# Shaping a nanobody against an SCP-2 family protein

Our target is an SCP-2 sterol transfer family protein from Marinomonas spartinae, with this sequence: MSEVKAVFDAMLGRFDADEADDMSAVFQFDMDEGEHYHLSIEDGKCALAEGEHDDPTVTLEMDLQTLKDVMSGELDGMAAFMQGKIRADGDVMLATKLTQIFPH

Our starting binder is a nanobody of 124 residues: QVQLQESGGGLVQAGGSLRLSCATSTHLSDILIMAWFRQAPGKEREFVAVLLISLGRTDYANSVKNRFTISRDNAKNTVYLQMNSLKPEDTAVYYCAAVPLASRYYLNKDTINWGQGTQVTVSS

Here is the predicted structure of the unmutated complex.
């Protein structure tokens, strides 16, 4: 199991359905290490899949260390973006909710 | 492109307070994100505070939490950083940064507008 996959598995396990109330969204993660994953949220449920989704709500590009730092609270996600550590395409306002939806 | 002008920096004794201002060339309603960063000599620029304009949501670096407050005055197109209980380690050039609302569907480092910075020096 890749180190990247393990991080996404742990992230999925932290999913907070109450924070994602009424959310319908697909978060595409294109990791700098070359792996791609997406988290799909609908009806208070979250599913993780490998690969590229056909119609993501937002696509995020970052390295694995940045993802770990943001999801642990060591690095603010907006700060990471402002430092060029995260690139975003799509509904960026949804991306600002990731640490609420997947608390550490 | 949003032009940013910081002001309010200076020399202050430890334990003191300063308020930095960042005047914007546009209405704040045309801005998605305002932020403050700082850079001490020989160090990388580091995050201080962020404000999502439309939602009013704020966040802070752990090192400044409960001491610094980001706020805004829409009538003046100005964002502030109130800095209380200042420490020598807060000494840095403070930069204001903005992401225009028009960039909300594609964000990268080139969509960020930076001010020129204002020096804050905290003496012991």
């Amino acid at each position: 199991m890749s180190e990247v996959k393990a991080v996404f598995d742990a992230m999925l396990g932290r999913f907070d359905a109450d924070e994602a109330d009424d959310m319908s969204a697909v978060f595409q993660f294109d990791m700098d290490e070359g792996e791609h994953y997406h988290l799909s949220i609908e009806d208070g449920k979250c599913a993780l899949a490998e690969g590229e989704h056909d119609d993501p709500t937002v696509t995020l590009e970052m390295d694995l260390q940045t993802l770990k730092d943001v999801m642990s609270g060591e690095l603010d996600g907006m700060a990471a973006f402002m430092q060029g550590k995260i690139r975003a395409d799509g509904d960026v306002m949804l991306a600002t909710k990731l640490t609420q939806i997947f608390p550490h | 492109q949003v032009q940013l002008q910081e002001s309010g920096g200076g020399l202050v004794q430890a334990g003191g307070s300063l308020r930095l201002s960042c005047a914007t060339s546009t209405h704040l309603s045309d801005i998605l994100i305002m932020a403050w960063f700082r850079q001490a000599p020989g160090k990388e620029r580091e995050f201080v505070a962020v404000l999502l304009i439309s939602l009013g949501r704020t966040d802070y670096a752990n090192s400044v939490k409960n001491r610094f407050t980001i706020s805004r005055d829409n009538a003046k197109n100005t964002v502030y950083l109130q800095m209380n209980s200042l420490k020598p380690e807060d000494t840095a050039v403070y930069y204001c940064a903005a992401v225009p609302l028009a960039s909300r569907y594609y964000l990268n480092k080139d969509t960020i507008n930076w001010g020129q910075g204002t020096q804050v020096t905290v003496s012991s």

Let's begin with the site. The target's helices present a hydrophobic surface made of M78, A79, F81, M82, V92 and M93, with T96 alongside and the acidic D76 in an adjoining loop. A strand carries R87, A88 and D89 toward the loop residue G90.

The nanobody meets target M78 with I33 and V50, and target M82 with A35, F37, V99 and I112. Its CDR2 loop reaches target M93 and T96, while CDR3 forms backbone hydrogen bonds with target A88 and G90. Numbering is sequential along each chain and follows no antibody scheme.

Every structure and binding outcome here is computed by prediction, and none is measured. Each variant makes changes to the best nanobody so far, which we'll call the working design.

## L52T and R57L

For the L52T and R57L variant, the interface with the target is predicted to bind worse. In the starting binder, L52 rests against target T96, and R57 hydrogen-bonds to that residue's backbone. Threonine is shorter than leucine, and a leucine side chain cannot donate a hydrogen bond, so CDR2 may lose its hold. That remains a guess, because the variant cannot be placed reliably on the target. We keep the starting design.

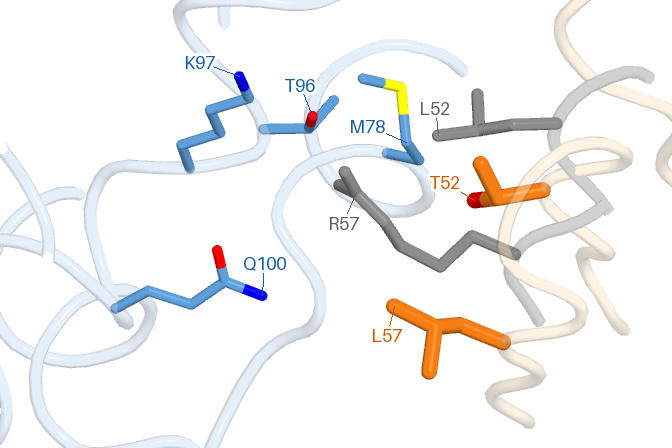
L52T and R57L with target M78, T96, K97 and Q100; in the close-ups, old side chains are gray, new ones orange and target residues blue. Each close-up shows one of several predicted models, with close polar atoms joined by dashes; a bond that most other predictions lack is treated as absent in the text.

## S54L and I112M

Computed against the working design, S54L with I112M comes out negative for binding. Beforehand, binder S54 only grazes target M93, while I112 in CDR3 leans on target M82. Both replacements are hydrophobic, which might seem to suit methionine neighbors. But no dependable complex emerges, so contacts cannot tell us which change is responsible, and we take neither.

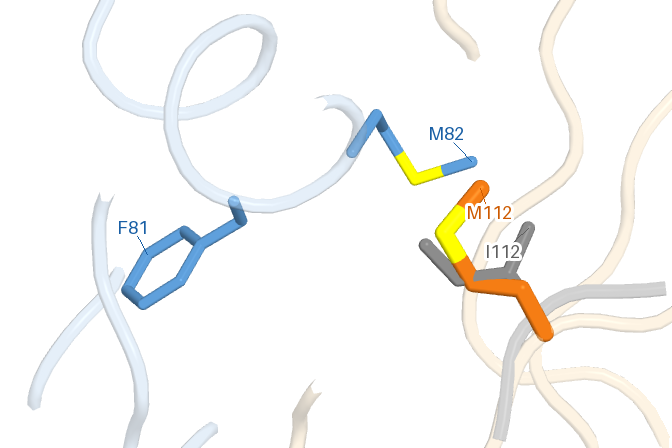
I112M beside target F81 and M82.

## I33S, Y106R and K109E

If I33S, Y106R and K109E are engineered into this binder, the target is expected to find it a tighter partner. The smaller S33 still touches target M78. Binder R106 only skims target D89, where tyrosine lay against it, and E109 gives up lysine's faint contact with target G84. Nearby, binder V50 shifts from target M78 to D76, and binder V99 picks up M78.

Perhaps serine leaves that methionine more room, but the contacts offer no clear explanation. All three changes enter the working design.

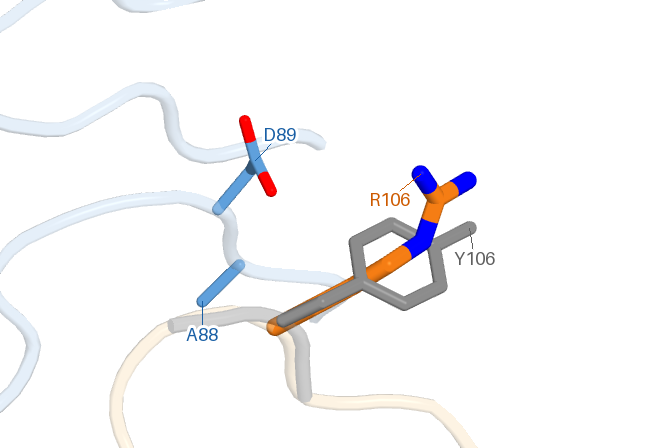
Y106R beside target A88 and D89.

## R57K and R104G

R57K and R104G, within the binding region, have a neutral influence on predicted binding. The binder loses the hydrogen bond from R57 to the backbone of target T96, and the backbone bond between R104 and target V92. Meanwhile, its F47 gains contact with target Q83 and its V50 with target M78. Either these gains compensate or the lost bonds contribute little. The working design keeps both arginines.

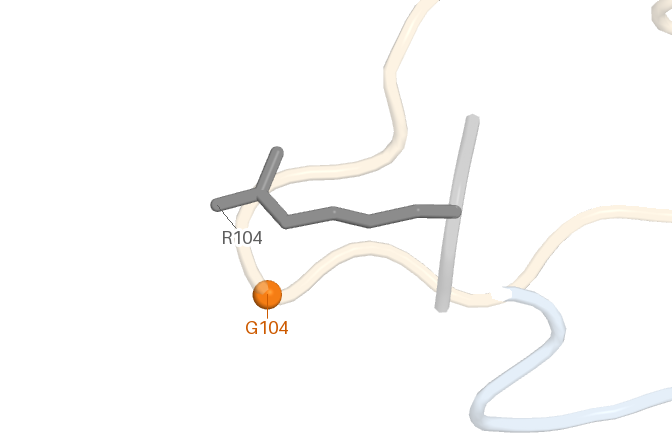
R104G, with the old binder laid onto the new pose and no target residue close enough to draw.

## L52Y and Y105G

Benchmarked against the working design, the L52Y and Y105G variant ranks higher for predicted binding. Like leucine, Y52 lies against target M78 and T96, but it also reaches target D76, hydrogen-bonding to it and to the backbone of M78. In CDR3, G105 loses the backbone bond to target G90, and R104 loses its bond to target V92.

Tyrosine, with a ring for the hydrophobic surface and a hydroxyl for its polar rim, is a plausible contributor, though we cannot separate the changes. Both carry forward.

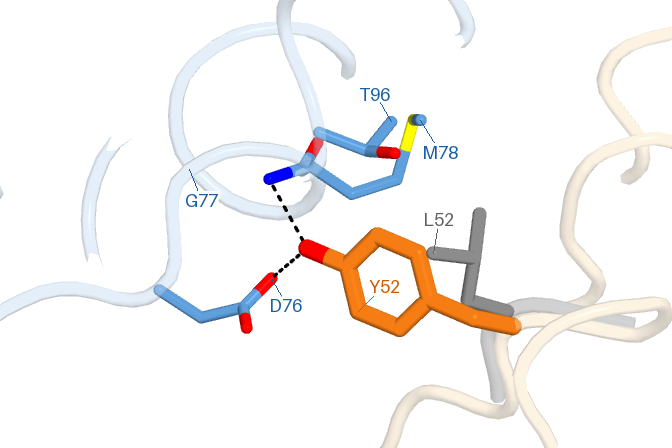
L52Y among target D76, G77, M78 and T96.

## Y52L, L55I and R104I

For the Y52L, L55I and R104I variant, the modelled interface binds worse. Leucine at binder position 52 retains target M78 and T96 but cannot make tyrosine's hydrogen bonds. Binder I55 loses a light touch on target T96, and position 104 trades target G90 for M93. That new hydrophobic contact apparently does not cover the losses, and the working design stands.

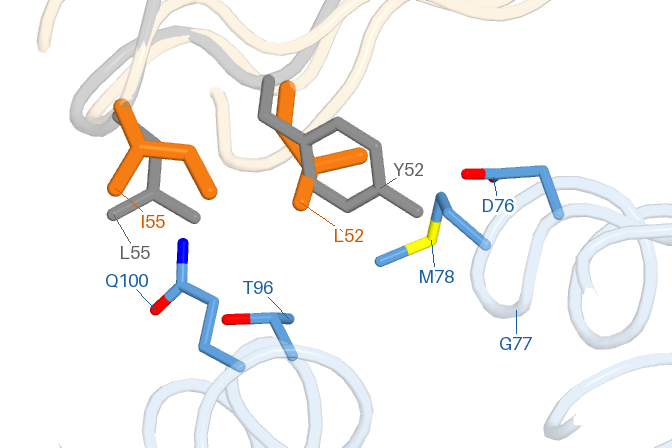
Y52L and L55I with target D76, M78, T96 and Q100.

## Y52Q, G105N and E109K

We compute Y52Q, G105N and E109K against the working design, and the outcome is negative for binding. Binder Q52 still hydrogen-bonds to target D76 and touches M78, but it loses target T96 and the bond to the M78 backbone. Binder K109 has no lasting contact.

There are gains as well: the binder's N105 and R104 make backbone bonds to target G90 and V92, and its R57 forms a salt bridge with target D76. So added polar contacts do not guarantee a better prediction. We leave these changes behind.

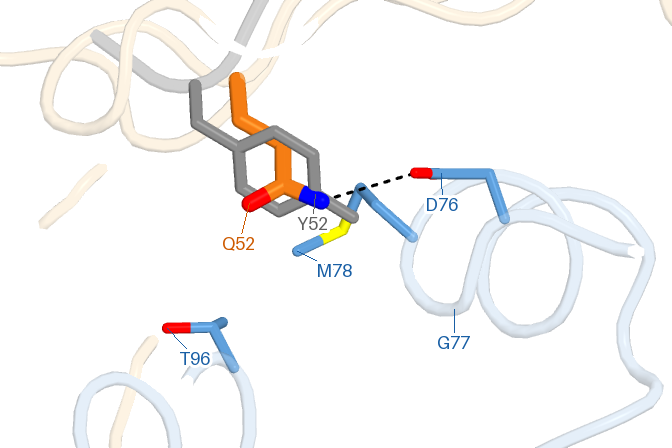
Y52Q near target D76, G77, M78 and T96.

## Y52F and G105S

If we build in Y52F and G105S, the target is predicted to find the binder a much looser partner. Phenylalanine keeps a ring against target M78 and T96, but without the hydroxyl, the bonds to target D76 and the M78 backbone disappear. Binder S105 and R104 regain backbone bonds to target G90 and V92, while R106 slips off target D89.

This suggests that the hydroxyl matters, although the serine could share the blame. Neither change is kept.

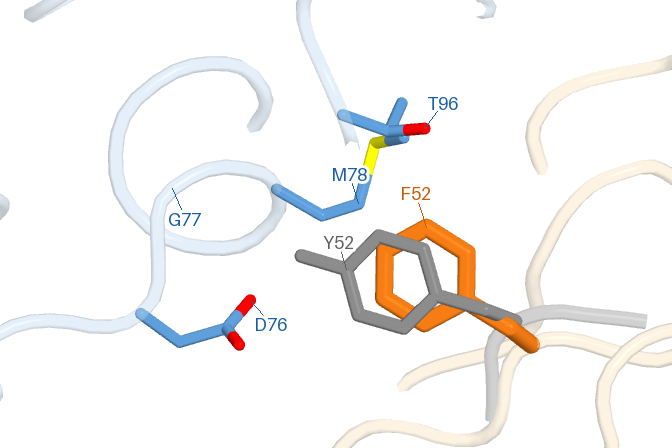
Y52F with target D76, G77, M78 and T96.

## S33L and E109K

Together, S33L and E109K strongly disfavor predicted binding to the target. In the working design, S33 of CDR1 sits against target M78, and E109 brushes target G84. The variant has no trustworthy pose to inspect. Leucine may crowd the methionine, and reversing the charge at 109 may also cost something. We stay with S33 and E109.

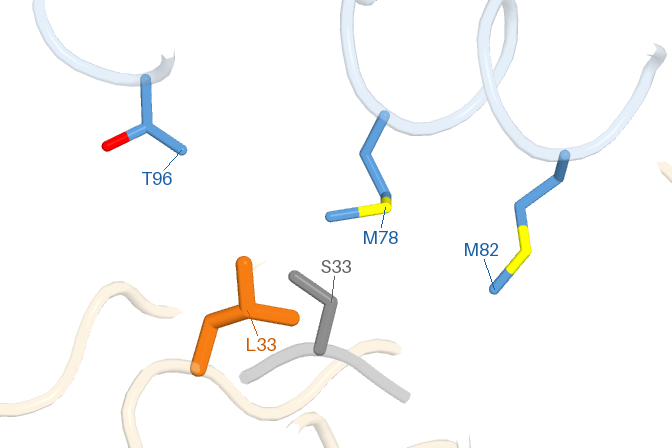
S33L near target M78, M82 and T96.

## Y52N and E109L

Set against the working design, the Y52N and E109L variant ranks lower for computed binding. Asparagine can form hydrogen bonds, but it seems too short to reach tyrosine's partners and makes no stable contact. Binder L109 settles against target G84, F47 meets target Q83, and R57 pairs with target D76. These additions apparently cannot replace what is lost, so the working design is unchanged.

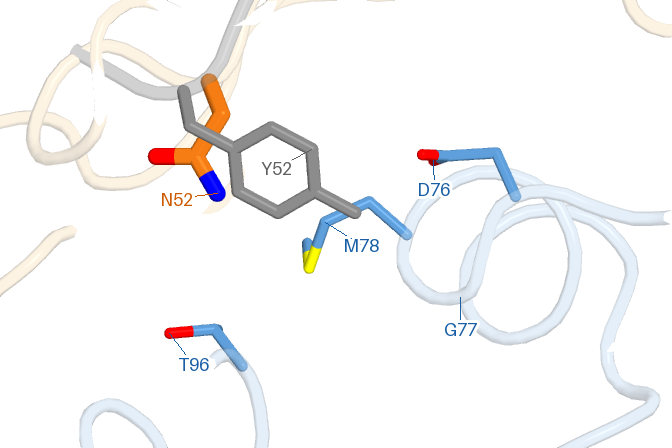
Y52N alongside target D76, G77, M78 and T96.

## L107Y and T111S

For the L107Y and T111S variant, the interface is predicted to bind better. Notice that the partners stay the same. Binder Y107, like leucine, lies against target F81, A88 and V92 and keeps the backbone bond to A88. Binder S111, like threonine, just grazes target F81. A broad aromatic ring may fill this hydrophobic patch more fully, but the contacts alone do not explain the gain. We adopt both changes.

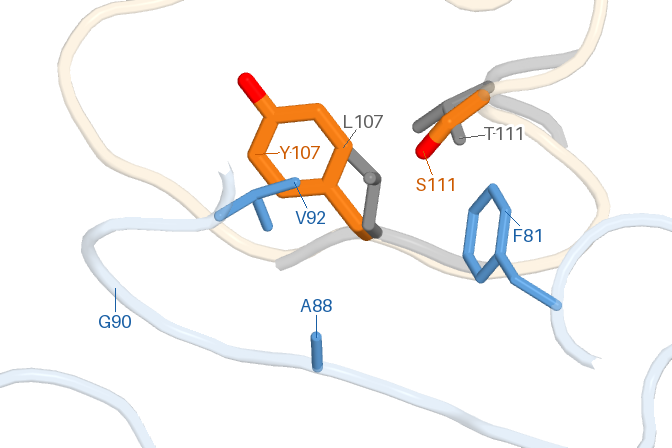
L107Y and T111S with target F81, A88, G90 and V92.

## R106P and Y107T

Compared with the working design, R106P with Y107T gives a negative computed outcome for binding. By now, binder R106 forms a salt bridge with target E61, despite lying near the positive target R87. Proline removes that bridge and constrains the backbone. The small T107 keeps only a trace of contact with target A88.

The binder also loses the G105 backbone bond to target G90, and the R57 bonds to target T96 and Q100, so the disturbance seems to spread beyond CDR3. We discard the pair.

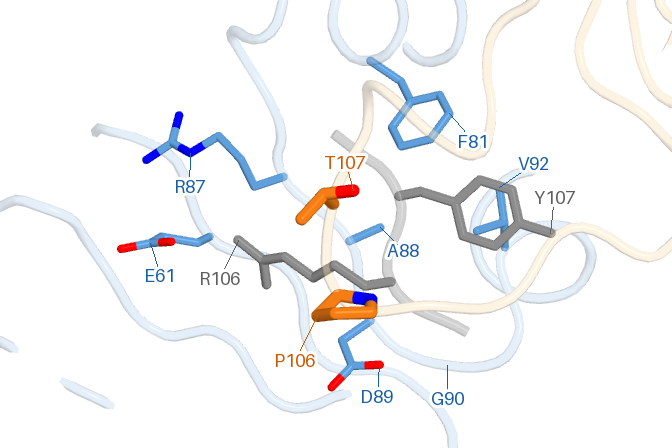
R106P and Y107T with target E61, F81, R87, A88, D89 and V92.

## S33Y and S111K

With S33Y and S111K engineered in, we expect the target to find this binder a far looser partner. Y33 still touches target M78, but its binder neighbor L32 no longer does, and K111 loses serine's slight contact with target F81. Crowding at 33 would fit the earlier results with isoleucine and leucine, though a new charge near a hydrophobic patch could hurt too. Both serines stay.

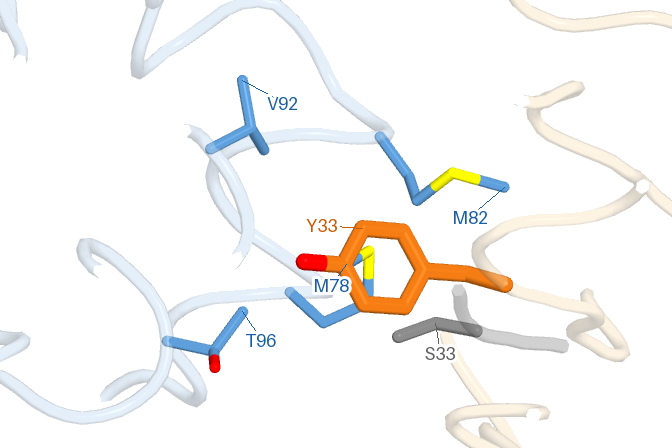
S33Y among target M78, M82, V92 and T96.

## G105R and I112V

G105R and I112V, both within CDR3, favor binding in the prediction. R105 keeps the backbone bond to target G90 that glycine makes in the working design, and adds a salt bridge to target D89. V112 holds target F81 and M82 just as isoleucine does. Elsewhere, binder S54 and L101 gain target M93, while R104 eases away from target G90 and Y107 sits less closely against target A88.

The charge pairing is an appealing explanation, but it is not tested alone. Both changes join the working design.

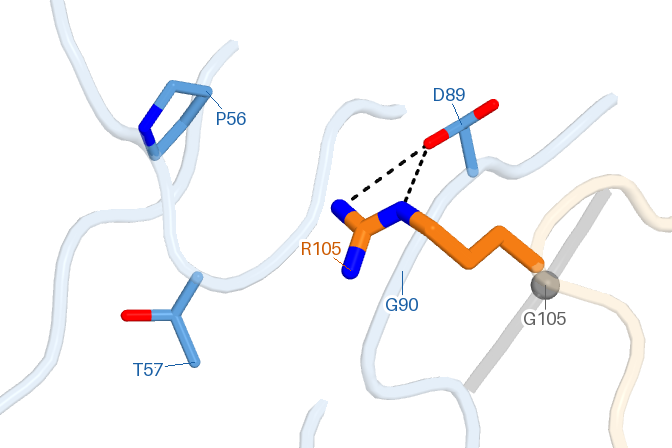
G105R with target P56, T57, D89 and G90.

## A35R and V112L

Benchmarked against the working design, the A35R and V112L variant ranks far lower for predicted binding. Binder A35 and V112 both touch target M82, and after the changes no reliable arrangement is found. Arginine plausibly forces bulk and charge into a snug hydrophobic spot, while leucine may fit less well than valine. We keep neither.

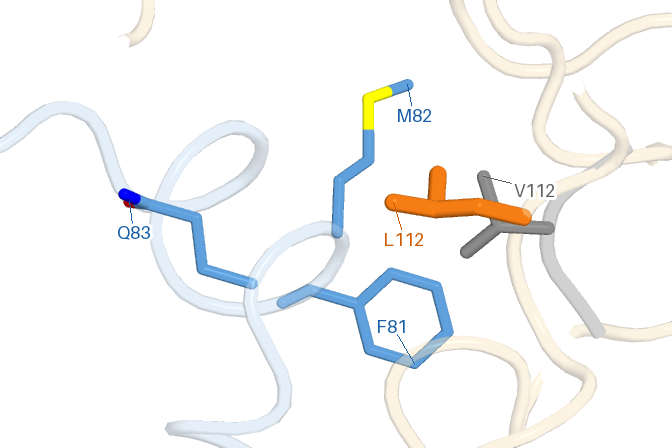
V112L near target F81, M82 and Q83, with the variant laid onto the earlier design's pose.

## Y107S and V112M

For the Y107S and V112M variant, the computed interface binds far worse. S107 loses target F81, V92 and the backbone bond to A88, while M112 keeps target M82 but lets go of F81. Binder R105 also loses its backbone bond to target G90.

Binder N108 finds new hydrogen bonds to the backbone of target F81 and I86, which suggests that the loop rearranges without a large side chain at 107 to seat it. The working design stands.

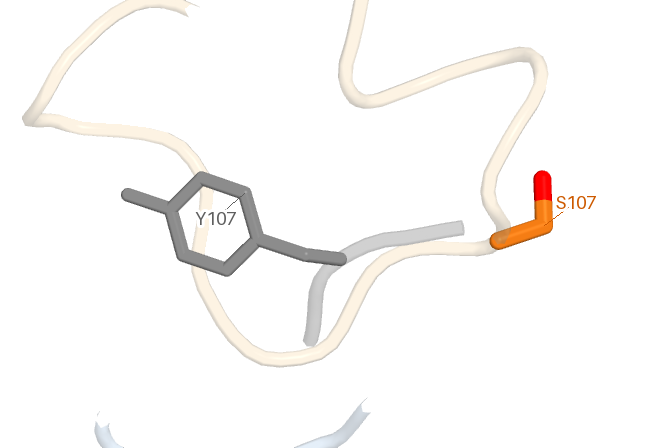
Y107S, with the old binder laid onto the new pose and no target residue near enough to show.

## Y52H, R57M and R105K

Computed against the working design, Y52H, R57M and R105K are strongly negative for binding. Like glutamine earlier, H52 bonds to target D76 but misses T96 and the M78 backbone. M57 exchanges the hydrogen bond to target T96 for contact with target Q100. K105 keeps its backbone bond, yet despite its positive charge it makes no salt bridge with target D89. Any of these losses could contribute, and none of the changes goes forward.

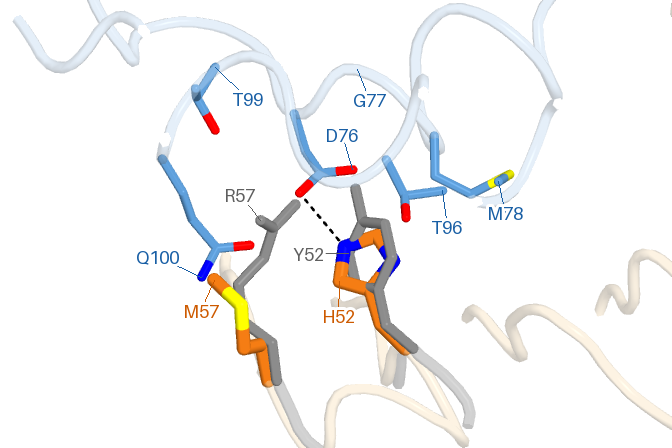
Y52H and R57M with target D76, M78, T96, T99 and Q100.

## Y107L and E109K

If Y107L and E109K are put into this binder, the target is predicted to find it a much looser partner. Both restore starting residues. L107 keeps tyrosine's partners and even adds target M78, while K109 loosens the contact with target G84. Farther away, binder L32 loses target V92 and T96, and S54 loses target M93.

The local differences look small for so large a drop, and explain it only partly. We retain Y107 and E109.

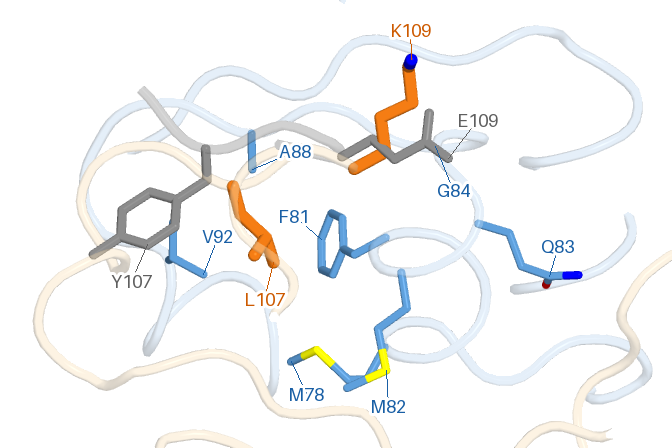
Y107L and E109K with target M78, F81, M82, G84, A88 and V92.

## Y52L and R105G

Within the binding region, Y52L and R105G strongly disfavor modelled binding. L52 touches only target M78, without tyrosine's hydrogen bonds. G105 loses both the salt bridge to target D89 and the backbone bond to G90. Binder Y107 picks up a backbone bond to target G90, but L32 and S54 lose contacts along target V92, M93 and T96. The variant appears to weaken CDR2 and CDR3 at once, and we set it aside.

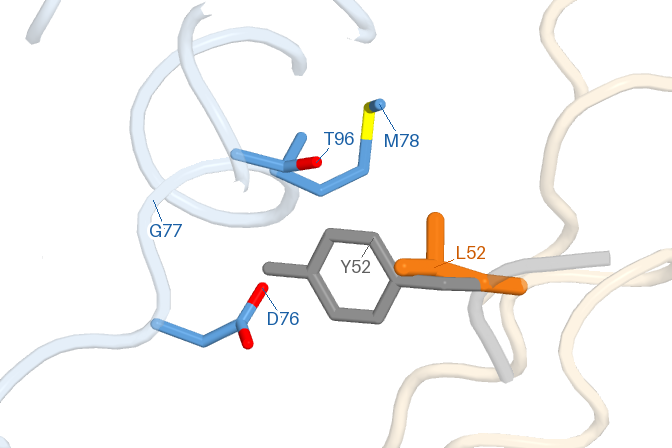
Y52L beside target D76, G77, M78 and T96.

## The resulting design

The best design overall is the one we reach with G105R and I112V: QVQLQESGGGLVQAGGSLRLSCATSTHLSDILSMAWFRQAPGKEREFVAVLYISLGRTDYANSVKNRFTISRDNAKNTVYLQMNSLKPEDTAVYYCAAVPLASRRRYNEDSVNWGQGTQVTVSS

Relative to the start, it carries I33S, L52Y, Y105R, Y106R, L107Y, K109E, T111S and I112V. It ranks far higher for predicted binding, and its interface is modelled with confidence.

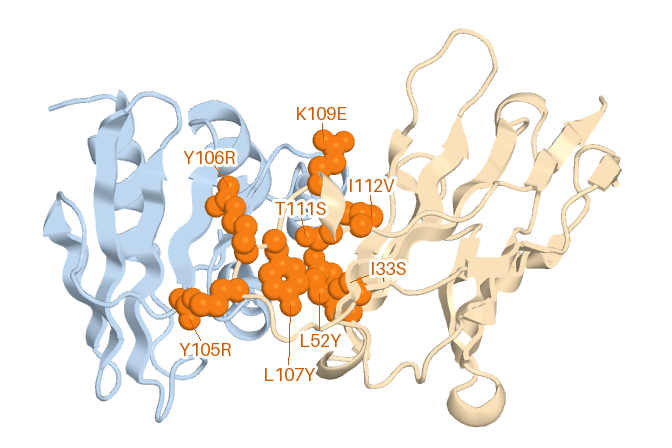
The whole final complex, with the target pale blue, the binder pale orange and side chains that differ from the start as orange spheres.

## What this target wants from a binder

Because the changes always come in groups, our lessons about single positions are inferences. The predictions favor a close hydrophobic fit around target M78, F81 and M82, supplied by binder L32, F37, V50, V99 and V112, with small side chains at binder positions 33 and 35.

Around that center, they favor tyrosine at binder position 52, where the ring covers target M78 and T96 and the hydroxyl can bond to D76 and the M78 backbone. They also favor tyrosine at 107, against target F81 and V92, with the CDR3 backbone bonded to target A88 and G90. Arginines at binder positions 105 and 106 complement target D89 and E61. Glutamate is preferred at 109, although its contacts do not show why.

What the predictions advise against is bulk at binder positions 33 and 35, a small polar residue at 107, methionine or leucine at 112, and lysine at 109. Most consistently, they disfavor variants whose residue at 52 supplies only part of tyrosine's combination of reach, ring and hydroxyl.